The target is a calcineurin-like phosphoesterase domain-containing protein from a Chloroflexota bacterium, possibly just one domain of it.

Target sequence: MADDLHLVDYGLFGVGALRFARDRPNTEVLLGNHEVAMLWALRDQTRIGWWISIGGQRHDLDELRKDEPLQQWVRERPALVKLSDGTLVQHCGNDAYLRIGSAVDSINQGVKELLQSGDEPLLWDLLSSANIFETQPARLDRYLELMQGRRVVFGHKPHGGSKAMRYHGGKAINFDGGLSTSHRLYRRGAPPAASVGPLDP

Starting nanobody, numbered sequentially rather than by an antibody scheme: EVQLVESGGGLVQAGGSLRLSCAASGSNIIALLERWYRQAPGKQRELVASISMLGGTDYVDSVKGRFTISRDNAENTLYLQMNSLKPEDTAVYYCWDIDYDNLDVDYWGQGTQVTVSS

In silico complex, binder last:
């Protein structure tokens, strides 16, 4: 597994950023709550008002509606990945995924099934729940043990700085710098995205 | 107060099948995660299979396609169906769970011996 994998969380950049990330080599885009909301608003026009209220742009829905390959690609994004060094990368910094699985493959399959079935309350909860790993090291330690992971990298909620924030000796790392977009940790030149790679000791 | 009791182990020839059961005594625990582990003589205990509260399953590669973890909510019993058994599956098998509300406390069964002869 490449240590220079880019991770992209949806933000204010919309469909253009998704296309850029899709076409970029060594780049993995995670499914986040905004991607799910966008897909729901495409499917159900009564959701467009809600999509806008959470920061979505009508323009992005119009563009995505015309691009079925991109829609399908978004539906196929993993909810989390595990790097070769045991780093888990996920959207929210919590242990909610344990309700649907205890390994990357089972969790990603469960999320994909929830997305297809339209079980919106559970899926939304999994992808929009509060970060807890910054302040609850016992739950972090237990999560890492059960997932057989070395550390967890996440975003979703700002930490107020422009750099990744490390917690509990680097076992939890928040990449979201308070701009509703991920920032690069490892690579340059990409749109707002978290880059995941080996962390300096 | 919570007790897990395994049963269904025994001696079986290679290629055979066994079904292990793990009954939880009297508790209203909502298990977040339930697992089977096994330990061969002189080896470390290893994960075999997991099932989550909402039904997602995971397996170690060496048993995929041969073993199936399942749960009967009405009987509050965890199962491991073991097919196409091999001598290397010989071990003491343990069930394990973790409470939804208290992740610091896990429970272990006493184990049941599975012996697969060639």
């Amino acid at each position: 597994m490449a240590d220079d994998l880019h991770l992209v969380d949806y933000g204010l950049f919309g469909v253009g950023a998704l296309r850029f990330a899709r076409d970029r080599p060594n780049t993995e885009v995670l499914l986040g709550n905004h991607e799910v909301a966008m897909l729901w608003a495409l499917r159900d026009q009564t959701r467009i008002g809600w999509w806008i209220s959470i920061g979505g742009q009508r323009h992005d829905l119009d563009e995505l509606r015309k691009d079925e390959p991109l829609q399908q690609w978004v539906r196929e994004r993993p909810a989390l990945v595990k790097l070769s060094d045991g780093t888990l990368v996920q959207h929210c910094g919590n242990d909610a995924y344990l309700r649907i699985g205890s390994a990357v493959d089972s969790i990603n399959q469960g999320v994909k099934e929830l997305l297809q079935s339209g079980d919106e309350p559970l899926l939304w909860d999994l992808l929009s729940s509060a970060n807890i790993f910054e302040t609850q090291p016992a739950r972090l330690d237990r999560y890492l043990e059960l997932m057989q992971g070395r550390r967890v990298v996440f975003g979703h909620k700002p930490h107020g700085g422009s750099k990744a924030m490390r917690y509990h000796g680097g076992k939890a790392i928040n990449f979201d710098g308070g701009l509703s977009t991920s920032h690069r940790l490892y690579r340059r030149g990409a749109p707002p995205a978290a880059s995941v790679g080996p962390l300096d000791p | 107060e919570v007790q897990l009791v395994e049963s269904g182990g025994g001696l079986v020839q290679a290629g055979g099948s066994l079904r292990l059961s793990c009954a939880a005594s009297g508790s209203n625990i909502i298990a977040l995660l339930e697992r089977w582990y096994r330990q061969a003589p002189g080896k470390q205990r290893e994960l075999v299979a997991s099932i989550s509260m909402l039904g997602g399953t995971d397996y170690v590669d060496s048993v995929k396609g041969r073993f199936t973890i399942s749960r009967d909510n009405a009987e509050n019993t965890l199962y491991l169906q073991m097919n196409s058994l091999k001598p290397e599956d010989t071990a003491v098998y343990y069930c394990w769970d973790i409470d939804y509300d208290n992740l610091d406390v896990d429970y272990w069964g006493q184990g049941t011996q599975v012996t697969v002869s060639s």

All structures, and all verdicts on whether a mutation strengthens, weakens or maintains binding, come from computation rather than measurement.

Round 1 makes L32F in the binder's CDR1, where the leucine packs against the target's helical residues L98 and R99. The result is a large predicted loss, and the starting design remains the current lead. The variant has no reliable pose, but a rigid phenyl ring may be too bulky for this spot.

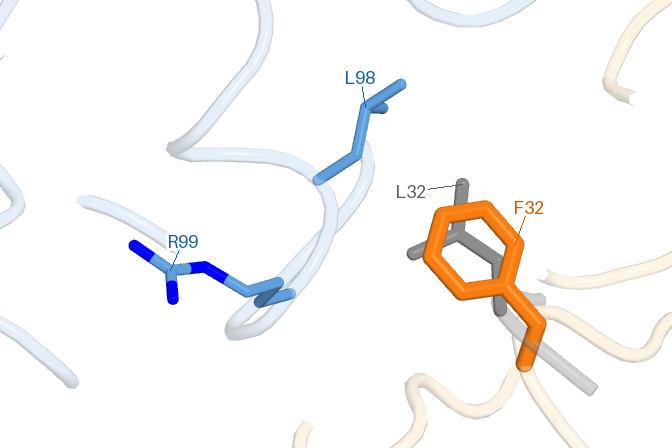
L32F overlaid on the earlier pose near target L98 and R99, with the old side chain gray, the new one orange and target residues blue. In every panel, a dashed line is a polar contact in that particular model; the text follows the consensus of the predictions, so the two can differ.

Round 2 tests L33Y/D106N. The binder's L33 rests on target S102 and L146, while D106 in CDR3 forms a salt bridge with target R142. Predicted binding is much weaker, and the pair is dropped. With no trustworthy pose, crowding by tyrosine and loss of the aspartate's charge are both possible causes.

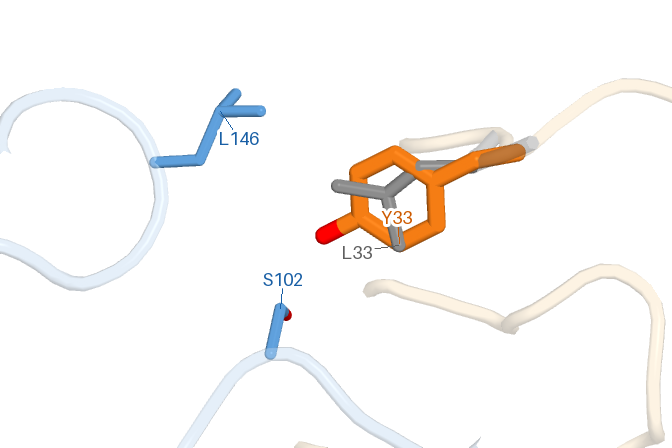
L33Y overlaid on the earlier pose, with target S102 and L146.

Round 3 introduces S50K/L54F in CDR2. The binder's S50 grazes target S102, and L54 packs against target R99, I100 and L122 while hydrogen bonding to R99 backbone to backbone. The pair is predicted to be severely damaging and is discarded. The binding mode becomes uncertain, perhaps because one or both larger side chains cannot fit.

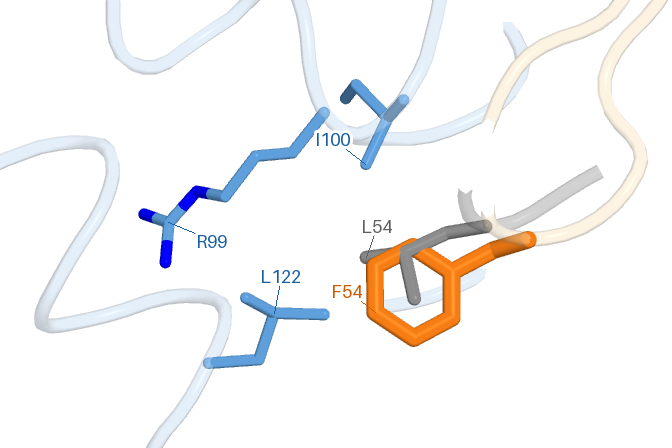
L54F overlaid on the earlier pose, with target R99, I100 and L122.

Round 4 makes S52A in CDR2, where the serine hydrogen bonds to the backbone of target R99 and I100 and packs against I100. This brings a predicted gain, and the variant becomes the current lead. Alanine gives up those bonds but nestles against target I100 and G101. A buried hydroxyl must repay the cost of shedding water, so a small nonpolar group may suit this site better.

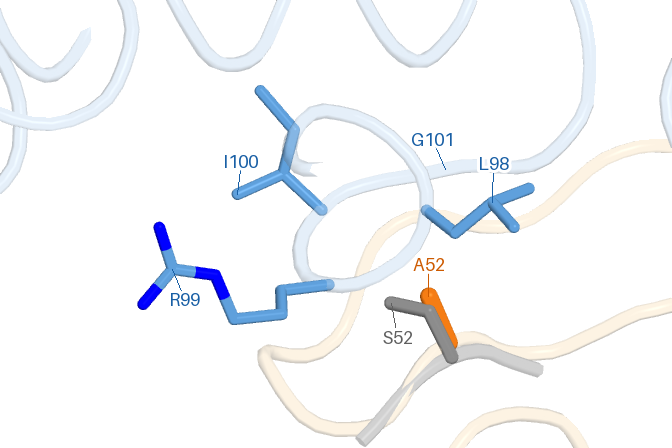
S52A with target L98, R99, I100 and G101.

Round 5 combines L32I/D58E. The binder's L32 contacts target L98 and R99, while D58 in CDR2 hydrogen bonds to target S106 and the backbone of S102 and A103. The variant is predicted to bind far more weakly and is set aside. Isoleucine keeps the same partners. Glutamate retains the S106 bond but loses the backbone bonds, and the binder's A52 leaves target G101. The longer acid may overshoot the loop, though either mutation could be responsible.

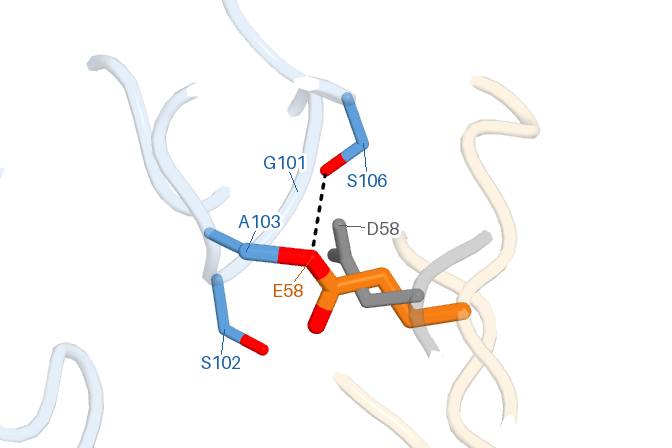
D58E with target G101, S102, A103 and S106.

Round 6 tries M53Y/D101Y. The binder's M53 lies against target R99, and D101 in CDR3 has no stable contact. Predicted binding is stronger, so both mutations enter the current lead. Y53 only brushes R99 and Y101 has no steady partner, but binder S50 gains a hydrogen bond to target S102 and binder L103 now packs against target R142. The benefit may be indirect and cannot be assigned to either tyrosine.

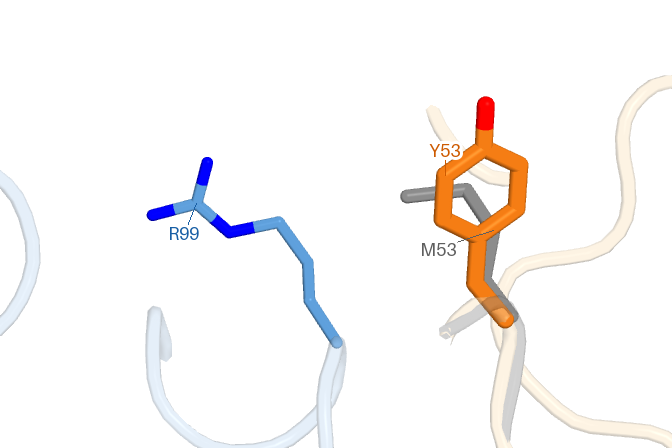
M53Y with target R99.

Round 7 applies A31T/Y53M/D104G. Of these binder residues, only Y53 meets the target, lightly, at R99. A large predicted loss leaves the current lead in place. Methionine reaches target I100 and L122, and glycine skims target R139 and R142. However, binder L33 loses target L146 and binder S50 loses its bond to target S102, suggesting that the nanobody shifts at the expense of established contacts.

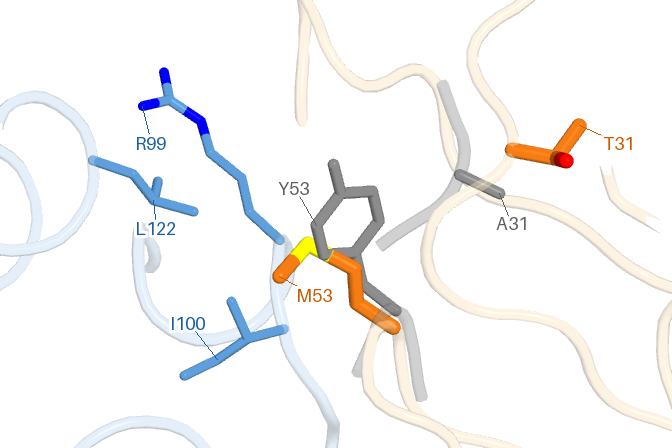
Y53M and A31T near target R99, I100 and L122, with the old binder overlaid on the new pose.

Round 8 tests L32I alone, at the binder position that meets target L98 and R99. It is predicted to be very harmful and is not kept. The contacts are unchanged and do not explain this, although isoleucine's branch near the backbone may fit poorly. This mutation could therefore account for much of the round 5 result.

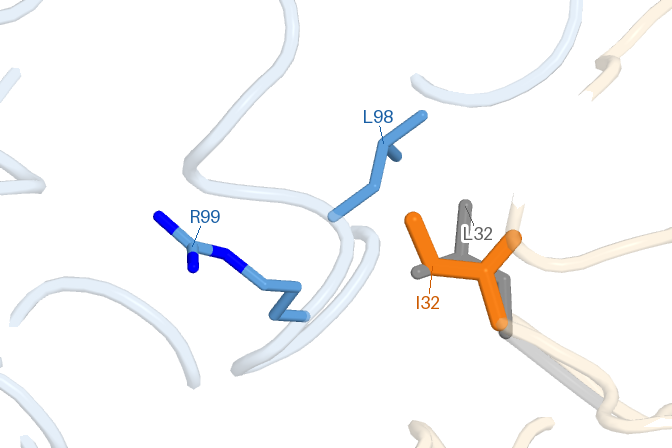
L32I with target L98 and R99.

Round 9 makes N28T/Y53M/Y100L. The binder's N28 has no lasting contact, Y53 grazes target R99, and Y100 in CDR3 packs against that same arginine. Predicted binding is weaker, and the set is dropped. Methionine packs against R99, but the new leucine has no steady partner and binder L103 loses target R142. A looser CDR3 is one possible cause.

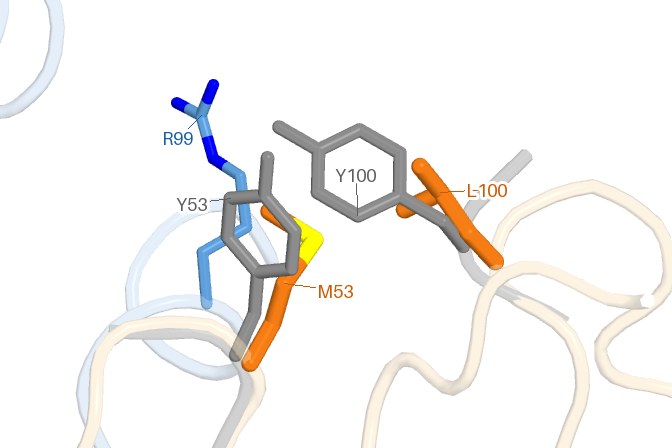
Y53M and Y100L with target R99.

Round 10 introduces L33T/G56R/D58T. The binder's L33 contacts target S102 and L146, G56 sits lightly against target I100 and S106, and D58 hydrogen bonds to target S102 and S106. The outcome is a large predicted loss, so none is retained. No dependable pose emerges. Reduced hydrophobic packing, a bulky arginine and removal of the carboxylate could each contribute.

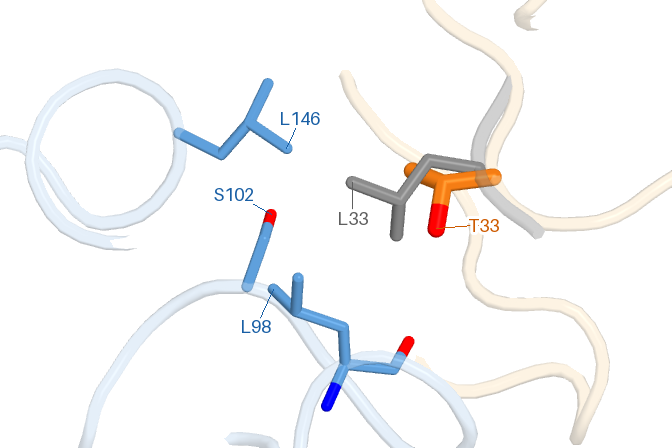
L33T overlaid on the earlier pose, with target L98, S102 and L146.

Round 11 isolates Y100L, replacing the binder tyrosine that lies against target R99. The mutation is predicted to be harmless, and the current lead stays. Leucine makes no stable contact, so the ring's packing appears dispensable. The round 9 result thus points more toward N28T or Y53M.

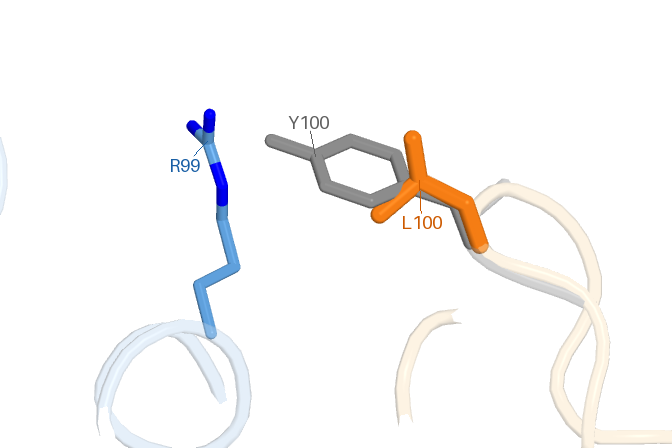
Y100L with target R99.

Round 12 tests L32S/R35T/L54W. The binder's L32 contacts target L98 and R99, R35 hydrogen bonds to target S102 and the L146 backbone, and L54 covers target R99, I100 and L122. The variant is predicted to bind much more weakly and is discarded. Serine loses L98, threonine loses both bonds, and tryptophan loses I100. Binder Y37 and L47 pick up target E145 and L146, but the salt bridge to target R142 breaks, suggesting a less favorable seating.

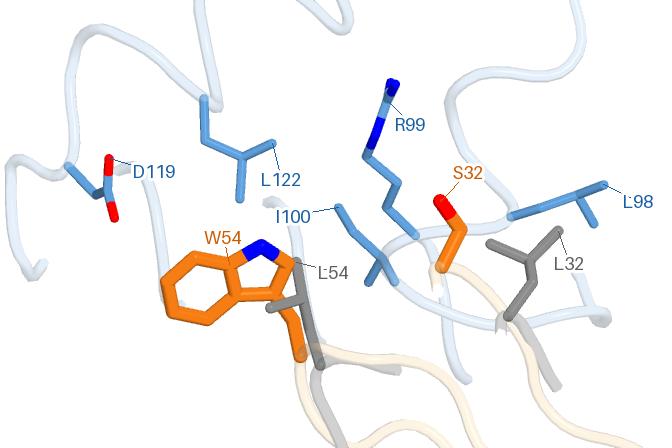
L54W and L32S with target L98, R99, I100, D119 and L122.

Round 13 combines E34Q/Y100L/D104A. The binder's E34 and D104 have no steady partners, while Y100 contacts target R99. The set is predicted to be advantageous and becomes the current lead. L100 only grazes R99 and the other two still lack stable contacts, but binder L103 gains packing against target D95. Since Y100L alone made little difference, removing one or both acids may help, perhaps by letting CDR3 settle closer.

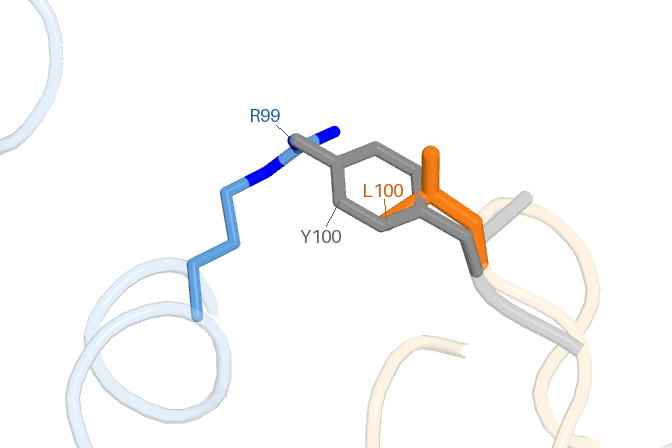
Y100L with target R99.

Round 14 makes S50V/L100Y/D106E. The binder's S50 hydrogen bonds to target S102, L100 brushes target R99, and D106 pairs with target R142. Predicted binding is far weaker, and the current lead is unchanged. The pose is unreliable, but valine lacks serine's hydroxyl, and glutamate may be too long for the salt bridge.

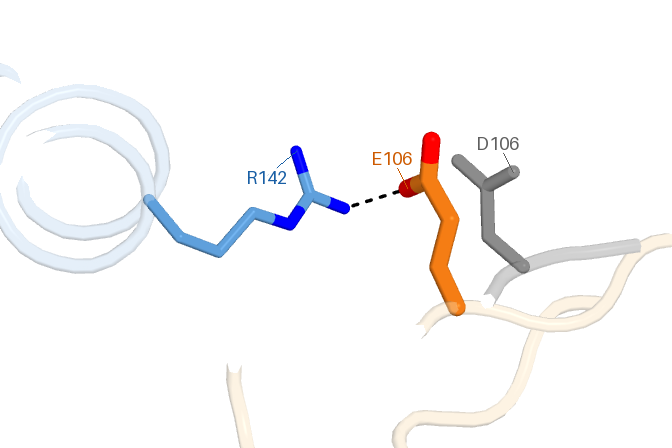
D106E with target R142.

Round 15 tries I98L in CDR3, where the isoleucine packs against target R142. The mutation is predicted to be tolerated, with no clear gain, and is not adopted. Leucine lightly touches target R142 and L146, suggesting that this position is less particular about shape than binder position 32.

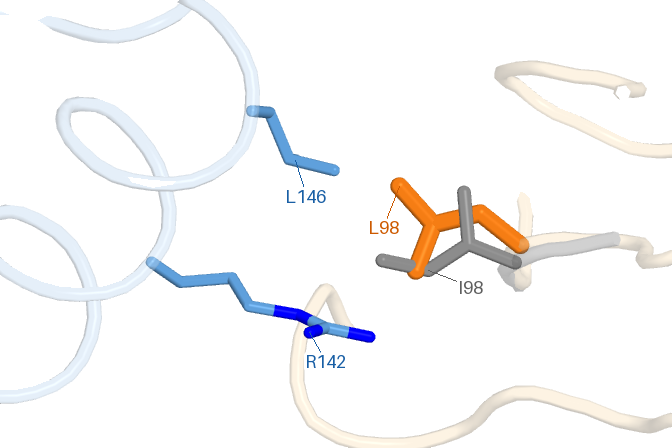
I98L with target R142 and L146.

Round 16 restores three starting residues with A52S/Y53M/Y101D. The binder's A52 contacts target I100 and G101, Y53 now packs against target R99, and Y101 grazes it. A large predicted loss follows, and the reversions are dropped. Serine regains its bonds to the target backbone, and binder L100 reaches target L98 and R139. Yet binder L32 loses both its partners and binder L33 loses target L146, suggesting that the new contacts cannot replace CDR1 packing.

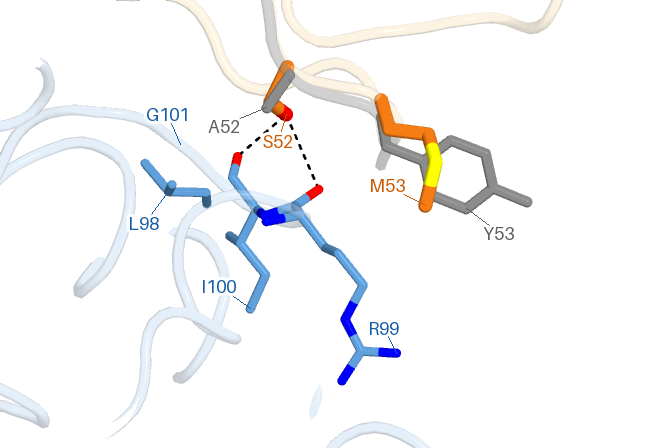
A52S and Y53M with target L98, R99, I100 and G101.

Round 17 tests N28T/Y53M. The binder's N28 has no stable partner, and Y53 rests on target R99. The pair is predicted to be harmful and is not kept. Methionine still contacts R99, but binder D58 loses its bond to the target A103 backbone. Every return to methionine has accompanied a predicted loss, which hints at a preference for tyrosine, though the mutation is never isolated.

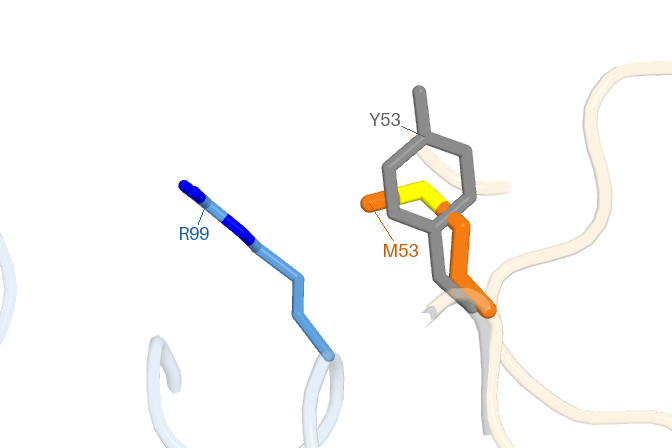
Y53M with target R99.

Round 18 makes D58Q. The binder's aspartate hydrogen bonds to target S102 and S106 and to the backbone of S102 and A103. Predicted binding is weaker, so the current lead stands. Glutamine still packs against A103 but keeps a hydrogen bond only to S102. A short, charged carboxylate probably matches this cluster of donors better than a longer, neutral amide.

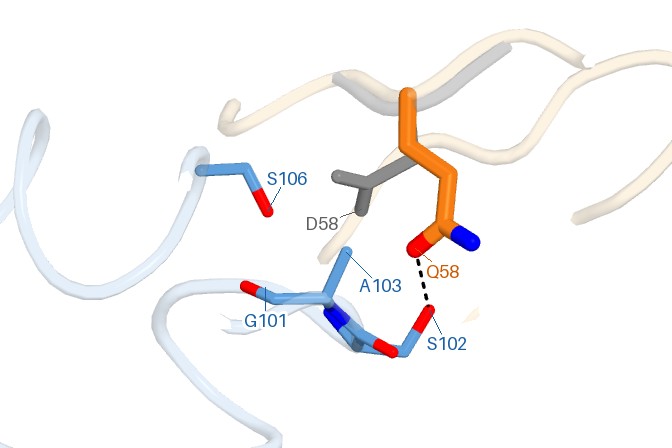
D58Q with target G101, S102, A103 and S106.

The best design overall comes from round 13 and carries E34Q/S52A/M53Y/Y100L/D101Y/D104A. Its modelled interface is confident, and it is predicted to bind much more tightly than the starting nanobody.

Final sequence: EVQLVESGGGLVQAGGSLRLSCAASGSNIIALLQRWYRQAPGKQRELVASIAYLGGTDYVDSVKGRFTISRDNAENTLYLQMNSLKPEDTAVYYCWDIDLYNLAVDYWGQGTQVTVSS

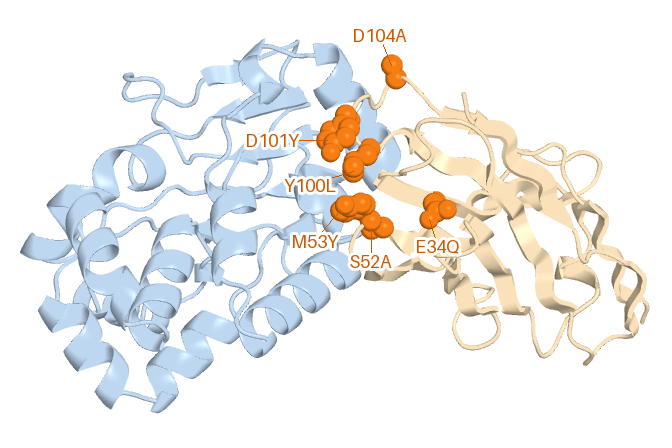
The final complex, with the target pale blue, the binder pale orange and side chains that differ from the start as orange spheres.

The predictions favor close, shape-matched packing along the target's L98 to G101 stretch. This calls for leucine at binder position 32 and alanine at 52, with L54 and G56 supplying backbone hydrogen bonds and probably tyrosine at 53. The target's S102, A103 and S106 favor aspartate at binder position 58, supported by bonds from binder R35 and S50 to S102. Target L146 is met by the hydrophobic binder residues L33 and W96. Target R142 is held by the binder's D106 salt bridge, L103, and isoleucine or leucine at 98.

The clearest mutations to avoid are phenylalanine or isoleucine at binder position 32 and glutamine at 58. Aromatics at 33 or 54 and replacements for R35, S50 or D106 also look risky, though they appear only in combinations. The predicted gains come from removing a hydroxyl at 52 and from sets that replace binder acids lacking steady partners, at 34, 101 and 104, while leaving the central contacts intact.